Side-chain swaps in an antibody against AhpD

The target was the alkyl hydroperoxide reductase AhpD from Bacteroidota.

Target sequence, whose residues carry no prefix: MEKYLIPGRDDVSASDQVLFDTLEKRIGFVPNLYAYYAKNATALTDLLALENRKSSLNAKEKEVVNLVVSQYNGCKYCVSAHTQLALKRGFSDEQILEIRKGSATFDPKLHALAEFSLELSSKNGKVSEATKEQFFEAGYSEANMIDVVVLAGGRTMANYIHNLVGFEIDWPLAPGLE

Starting antibody Fv, with heavy (H:) and light (L:) chains each numbered sequentially: VH: QVQLQESGPGLVKPSETLSLTCTVSGFTDDILVVHWVRQAPGKGLEWLGVINSEEFDWYNTPFTSRLTISVDTSKNQFSLKLSSVTAADTAVYYCARIHDRYFDHWGQGTLVTVSS VL: EIVLTQSPDFQSVTPKEKVTITCRASQSIERYLHWYQQKPDQSPKLLIKHASTLESGIPSRFSGSGSGTDFTLTINSLEAEDAATYYCQQYFQIPATFGQGTKLEIK

Computed backbone of the complex, before any changes:
Amino acid sequence: MEKYLIPGRDDVSASDQVLFDTLEKRIGFVPNLYAYYAKNATALTDLLALENRKSSLNAKEKEVVNLVVSQYNGCKYCVSAHTQLALKRGFSDEQILEIRKGSATFDPKLHALAEFSLELSSKNGKVSEATKEQFFEAGYSEANMIDVVVLAGGRTMANYIHNLVGFEIDWPLAPGLE
Amino acid sequence: QVQLQESGPGLVKPSETLSLTCTVSGFTDDILVVHWVRQAPGKGLEWLGVINSEEFDWYNTPFTSRLTISVDTSKNQFSLKLSSVTAADTAVYYCARIHDRYFDHWGQGTLVTVSS
Amino acid sequence: EIVLTQSPDFQSVTPKEKVTITCRASQSIERYLHWYQQKPDQSPKLLIKHASTLESGIPSRFSGSGSGTDFTLTINSLEAEDAATYYCQQYFQIPATFGQGTKLEIK
């Protein structure tokens, strides 16, 4: 395969072709991020296994983490993709812009999640005791905390790949903050 | 033998809701996916949206306030509802299947006329 | 959204001549440009997928080329049955979009 080009279905392994077909059905198309992972023999399978694991986080909570981490890491691809998914989960445009800034004042529990996720990323996992206490006081458990870390780690990998490679963004572009 | 068939009323009054059904057969996939496309008489093709059998959907931006796409998996039926219609919504409506970013199968289409 | 601009809008052509239709994308869509033929009162019919791959059952007089932003559909030795409207399409990015169409008539 040529460097930095997105592979098509016929350019990937038979097992990844099945994953491409599944993604096209589940998401409506094969996002360039997932297609790029298929340039490695095992990476797409392992990524999807990680993303599809049972989690104690609901769909809205996952998008809060995804948006906060992606904005912090400066990944326009993932901010754009997860803006669209967050809209689908019922967030307003204004709520999404707030979440990208690391805040969710419209929902105290999601606010604690957003602040935890921002500090998790910005402090390389060295979250302050005050922020951890606020997270647990908001009603999250230690199992939730582990799931946030797993999700943030996976999202950071995706953020790094796009920031490193710069393949075309095949989602509507997220608006700038301001 | 993948087949898609649109059905619905041919005439809808202005300000009312246009309702269509797409019945699919011959799909072997665990997850069924249908796209909706329309074509006003003498005009080009306009993508409306997509839905799958797990109810994940995307709507084209101009239609987000008026369009609802749904699925009844027990009947292999996909439905489209477009509210508050005007004469501009007069079109042939198609359902279609996508594969690897192209539409490989189309229904025959059904004409819906919006008129008093 | 990605705008596809076809050229020409209309062309009257003589049988057996070569016909070229272009499609220009407002941004790179790599090779993910597809061509459809539509005859009156019929649904679109896929001709070319991924810029240059001929769909099964389509006559070899049809061919496609291009990548990035500039794409071409070619009909070598036009036949009377090729009178139709031709559309290019992308789904590289949501929403899926189509060119405005090129109508071919036979002289």

All structures and binding effects described here were computed, not measured.

The first mutant combined H:V33T in CDR-H1 with L:Q93Y in CDR-L3, and the predicted consequence was stronger binding. H:V33 had rested against K25, whereas threonine, similar in shape but bearing a hydroxyl, hydrogen-bonded to its backbone. L:Y93 gave up glutamine's bonds to the I169 and W171 backbone, bonded to E168 instead, and lay along the loop from E168 to D170. Either swap could have driven the gain, and both entered the incumbent, the best design so far.

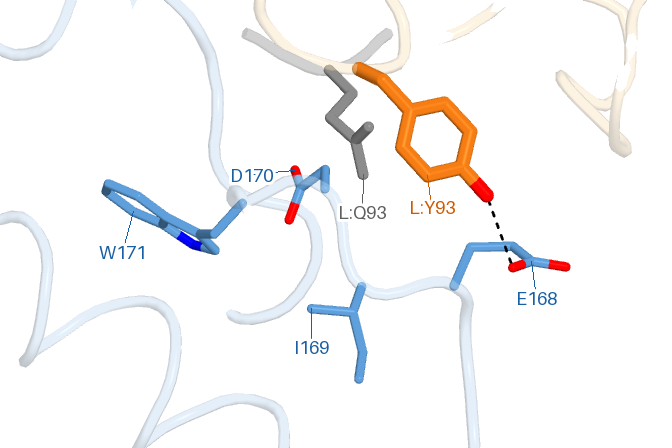
L:Q93Y beside E168, I169, D170 and W171, with the old side chain gray, the new one orange and target residues blue. Dashes in these pictures mark polar contacts in a single prediction; only those that persist from model to model count as bonds in the text.

With H:W58F in CDR-H2 and L:E30D in CDR-L1, binding was expected to be far poorer. The tryptophan had hydrogen-bonded to the I27 backbone and touched F29, Q84, K88 and W171, while the glutamate had lain against L5 and I6 and bonded to the I6 backbone. Both replacements were smaller, but this mutant could not be placed reliably, so lost reach was only a possible explanation.

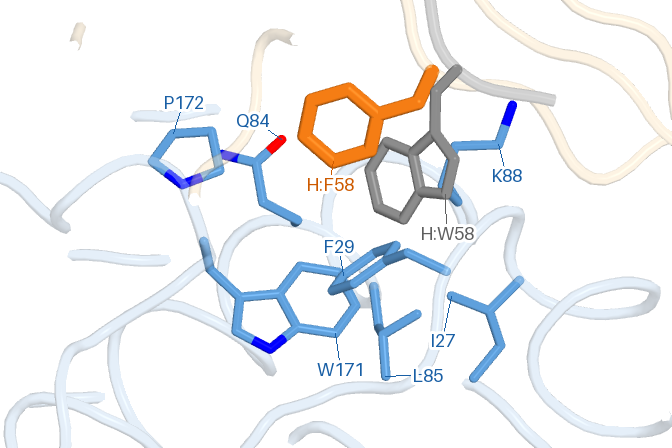
H:W58F among target residues including I27, F29, Q84 and W171.

Modeled next were H:N52D in CDR-H2 and L:E30Y, which appeared to impair binding severely. H:N52 had hydrogen-bonded to the backbone of K25 and R26. Aspartate lacks asparagine's donor group, and tyrosine might have been too bulky beside L5 and I6, but no trustworthy complex emerged to check either idea.

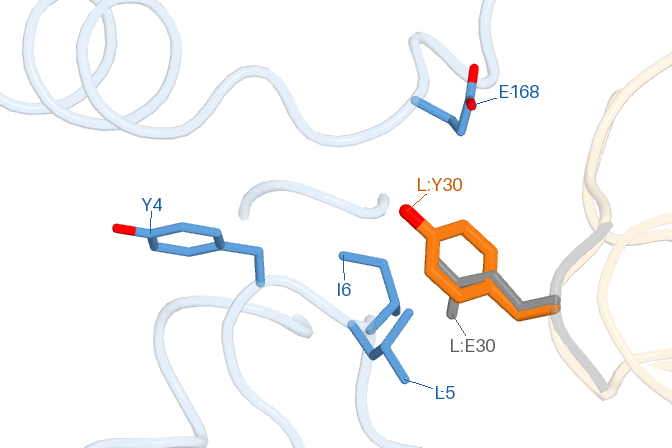
L:E30Y, overlaid on the incumbent's pose, near Y4, L5, I6 and E168.

Pairing H:H99T in CDR-H3 with L:E30I greatly weakened predicted binding. The histidine had leaned on R9, which a short threonine might not reach, and isoleucine has no polar tip to offer the I6 backbone. The mutant's position on the target was uncertain, so the cause stayed open.

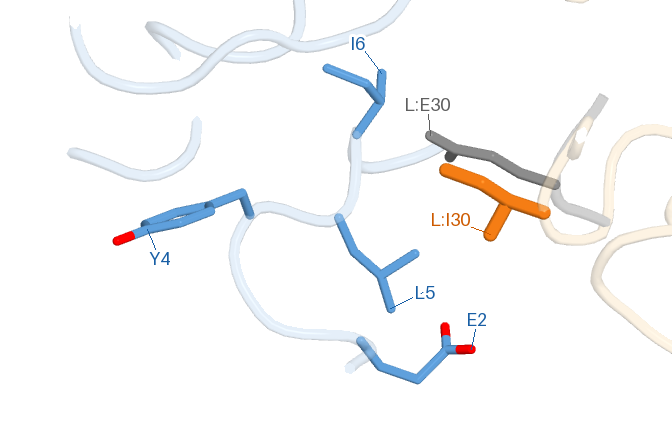
L:E30I with target residues E2, Y4, L5 and I6.

When H:I31V in CDR-H1 and H:R101L in CDR-H3 were made, binding was predicted to be much poorer. H:I31 had contacted the helical residues K25 and R26, and valine offered less surface. H:R101 had bonded to E24 through its own backbone, which leucine could also do. With no dependable structure, the contacts did not explain so large a drop.

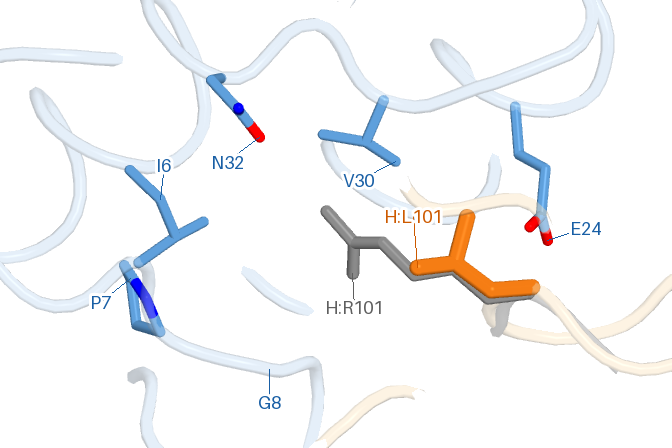
H:R101L, overlaid on the incumbent's pose, with target residues including E24, V30 and N32.

A model of H:W58F with L:I94H in CDR-L3 suggested badly impaired binding. Phenylalanine still met Q84 and W171 but, lacking tryptophan's ring NH, lost the bond to I27, along with the F29 and K88 contacts. L:I94 had also touched F29, whereas histidine sat against D170 and P172. Uncovering the hydrophobic F29 plausibly contributed.

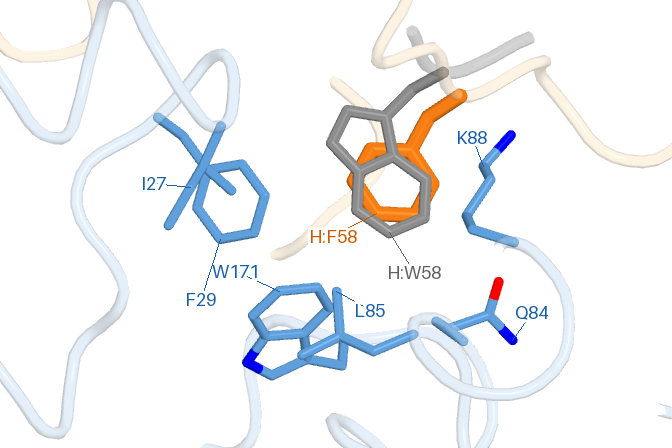
H:W58F with I27, F29, Q84, L85, K88 and W171.

The computed consequence of H:D29Q in CDR-H1 and L:S28R in CDR-L1 was roughly preserved binding. Glutamine stayed against K25 but replaced aspartate's salt bridge with a hydrogen bond. Arginine formed a salt bridge with E168, which serine had only grazed. The loss and gain may have canceled out, and neither swap was kept.

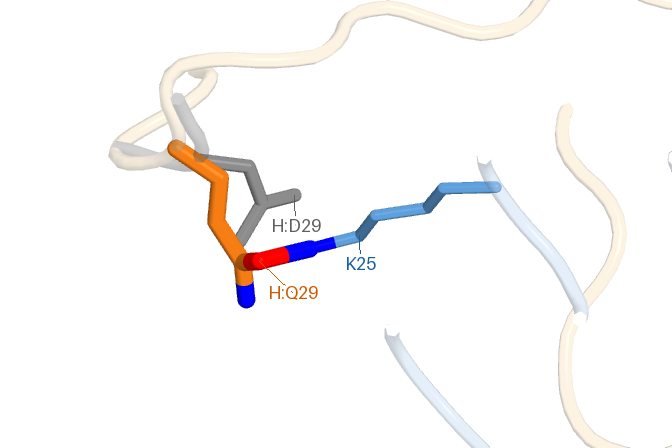
H:D29Q beside target residue K25.

With H:I31V and the CDR-L3 swap L:F92Y, binding was expected to be far worse. L:F92 had nestled against I6, N32 and E168, where an added hydroxyl might not fit. However, no convincing arrangement was found for this mutant, and trimming H:I31 beside K25 and R26 could also have been responsible.

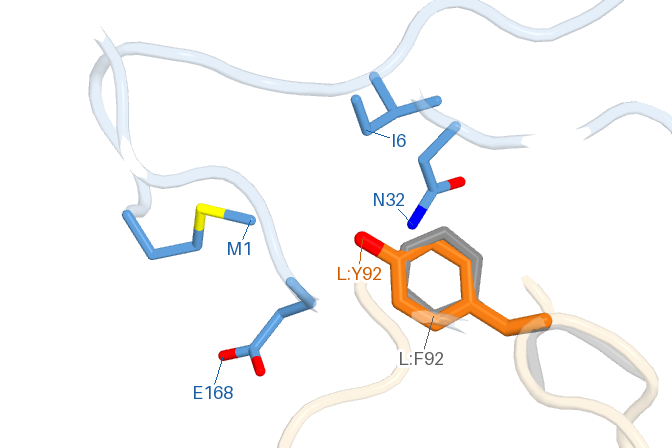
L:F92Y with target residues M1, I6, N32 and E168.

Modeling H:D100M in CDR-H3 alongside L:F92Y pointed to severely impaired binding. H:D100 had lain against R9 and bonded to E24 through its own backbone. Methionine removed a negative charge that may have suited the arginine, though the complex was too uncertain to show what either new side chain did.

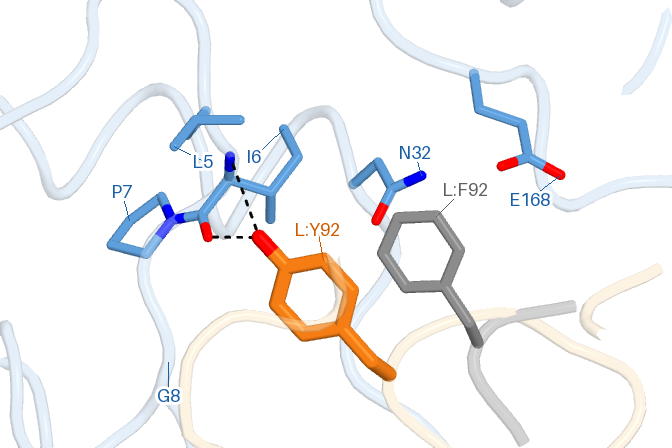
L:F92Y near the L5 to G8 loop, N32 and E168.

Combining L:Y32F in CDR-L1 with L:Y93M strengthened predicted binding. L:Y32 had touched G8 and hydrogen-bonded to the I6 and G8 backbone, while phenylalanine simply packed against both residues. L:M93 kept contact with E168 and D170 but gave up I169 and the hydrogen bond to E168. Burying a hydroxyl costs it its bonds to water, so those interface bonds may have been worth little. Both swaps joined the incumbent, with their separate contributions unknown.

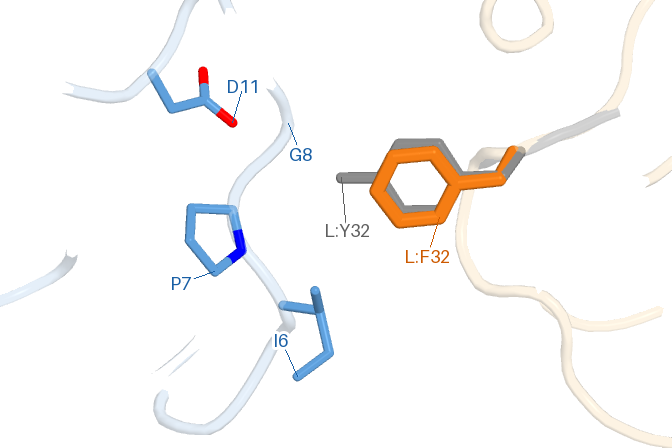
L:Y32F beside I6, P7, G8 and D11.

When H:D29L and L:E30D were made, binding was predicted to be far poorer. Leucine lost the K25 salt bridge and found no lasting partner, and nearby H:I31 and H:T33 lost contacts with the same helix. L:D30 kept the bond to the I6 backbone but no longer packed against L5 and I6, probably because it was a carbon shorter.

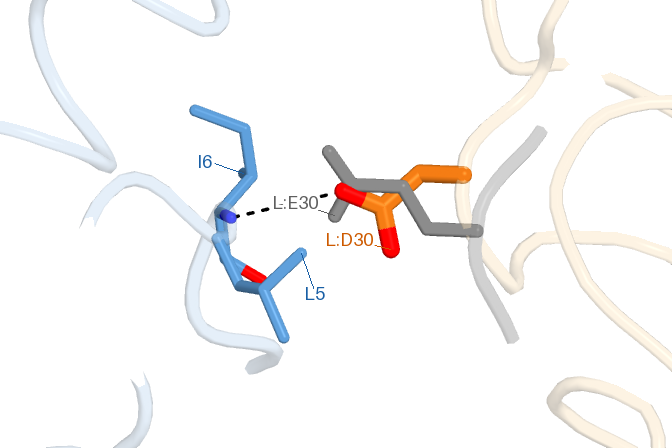
L:E30D beside target residues L5 and I6.

The next model carried H:S53A in CDR-H2 and L:F92Y, which appeared to impair binding greatly. Neither serine nor alanine at H:53 engaged the target consistently, whereas L:Y92 kept E168 but lost phenylalanine's contacts with I6 and N32. Having now fared badly with three different partners, the tyrosine was the likelier cause, although it was never tested alone.

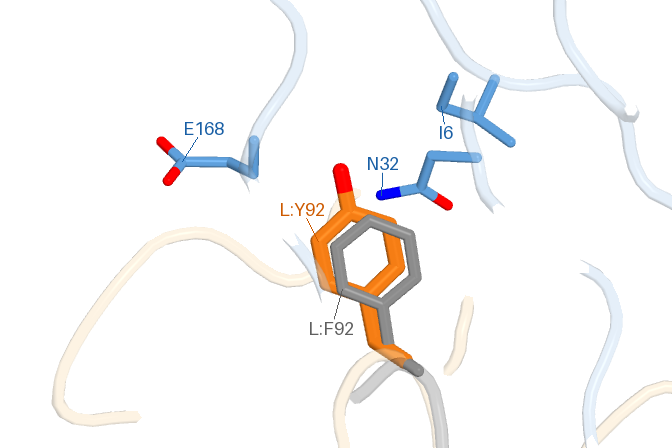
L:F92Y with I6, N32 and E168.

The predicted consequence of H:I98M in CDR-H3 and L:F32D was much weaker binding. Methionine touched E24 as isoleucine had, but aspartate abandoned the ring's contacts with I6 and G8. L:E30, L:F92 and L:M93 also lost some packing, and H:D100 came close to the like-charged E24. A small, charged side chain seemed a poor substitute for a ring against this loop.

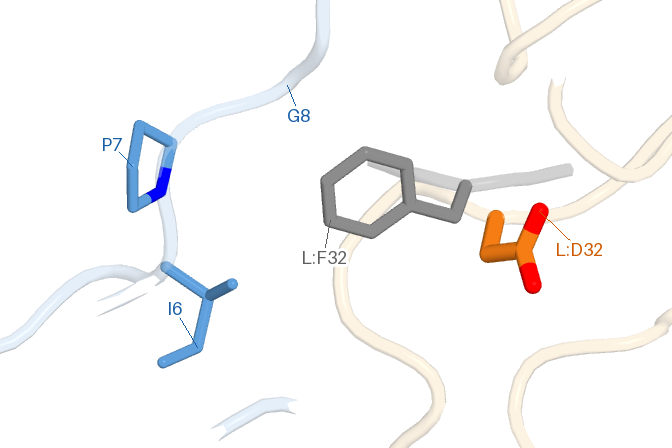
L:F32D beside I6, P7 and G8.

With H:W58F and L:M93N, binding was expected to be far poorer. Phenylalanine gained P172 but again lost the I27 hydrogen bond and the K88 contact. Asparagine stayed against D170 and traded methionine's E168 contact for a bond to the I169 backbone. Every mutant carrying H:W58F had dropped sharply, suggesting that this site needed tryptophan's larger, hydrogen-bonding ring.

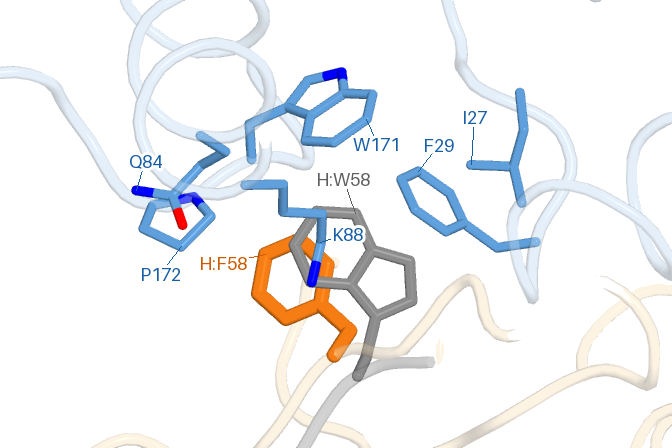
H:W58F among I27, F29, Q84, K88, W171 and P172.

Modeled together, the CDR-L1 swaps L:Q27N and L:E30Q appeared to enhance binding, and both were kept. L:Q27 had only brushed E168, and asparagine made no persistent contact. L:Q30 retained glutamate's packing against L5 and I6 and its bond to the I6 backbone, so the contacts did not explain the gain. A neutral amide of the same length may simply have been easier to bury.

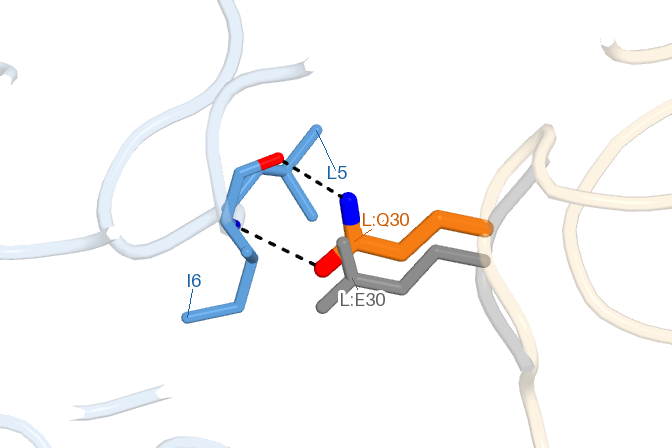
L:E30Q beside target residues L5 and I6.

That mutant was the best design overall, differing from the start by H:V33T, L:Q27N, L:E30Q, L:Y32F and L:Q93M. It was predicted to bind far better than the starting antibody, with a confidently modeled interface.

Final sequence: VH: QVQLQESGPGLVKPSETLSLTCTVSGFTDDILTVHWVRQAPGKGLEWLGVINSEEFDWYNTPFTSRLTISVDTSKNQFSLKLSSVTAADTAVYYCARIHDRYFDHWGQGTLVTVSS VL: EIVLTQSPDFQSVTPKEKVTITCRASNSIQRFLHWYQQKPDQSPKLLIKHASTLESGIPSRFSGSGSGTDFTLTINSLEAEDAATYYCQQYFMIPATFGQGTKLEIK

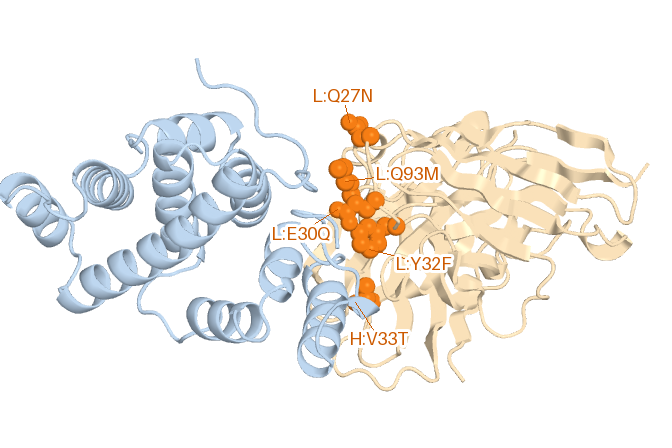
The whole final complex, with the target pale blue, the antibody pale orange and side chains that differ from the start as orange spheres.

Taken together, the predictions favored a binder that hydrogen-bonded to the target's backbone from K25 to G28, through H:T33, H:N52, H:W58 and L:Y91. Hydrophobic side chains surrounded those bonds, with H:I31 against K25 and R26, H:F56 against I27, L85 and K88, and L:I94 against F29. CDR-H3 held R9 and E24. Opposite charges paired H:D29 with K25, H:E54 with R26, H:D57 with K88 and L:R31 with D11, although glutamine at H:29 was tolerated alongside L:S28R.

Along the L5 to G8 loop, the models preferred glutamine's length and polar tip at L:30 and phenylalanine rings at L:32 and L:92. Beside E168 and D170, a methionine at L:93 served without any hydrogen bond. The predictions argued against shrinking H:W58, adding a hydroxyl at L:92, or placing aspartate at L:32, leucine at H:29, or aspartate, isoleucine or tyrosine at L:30. Because every swap came with a partner, each single-position preference remained an inference.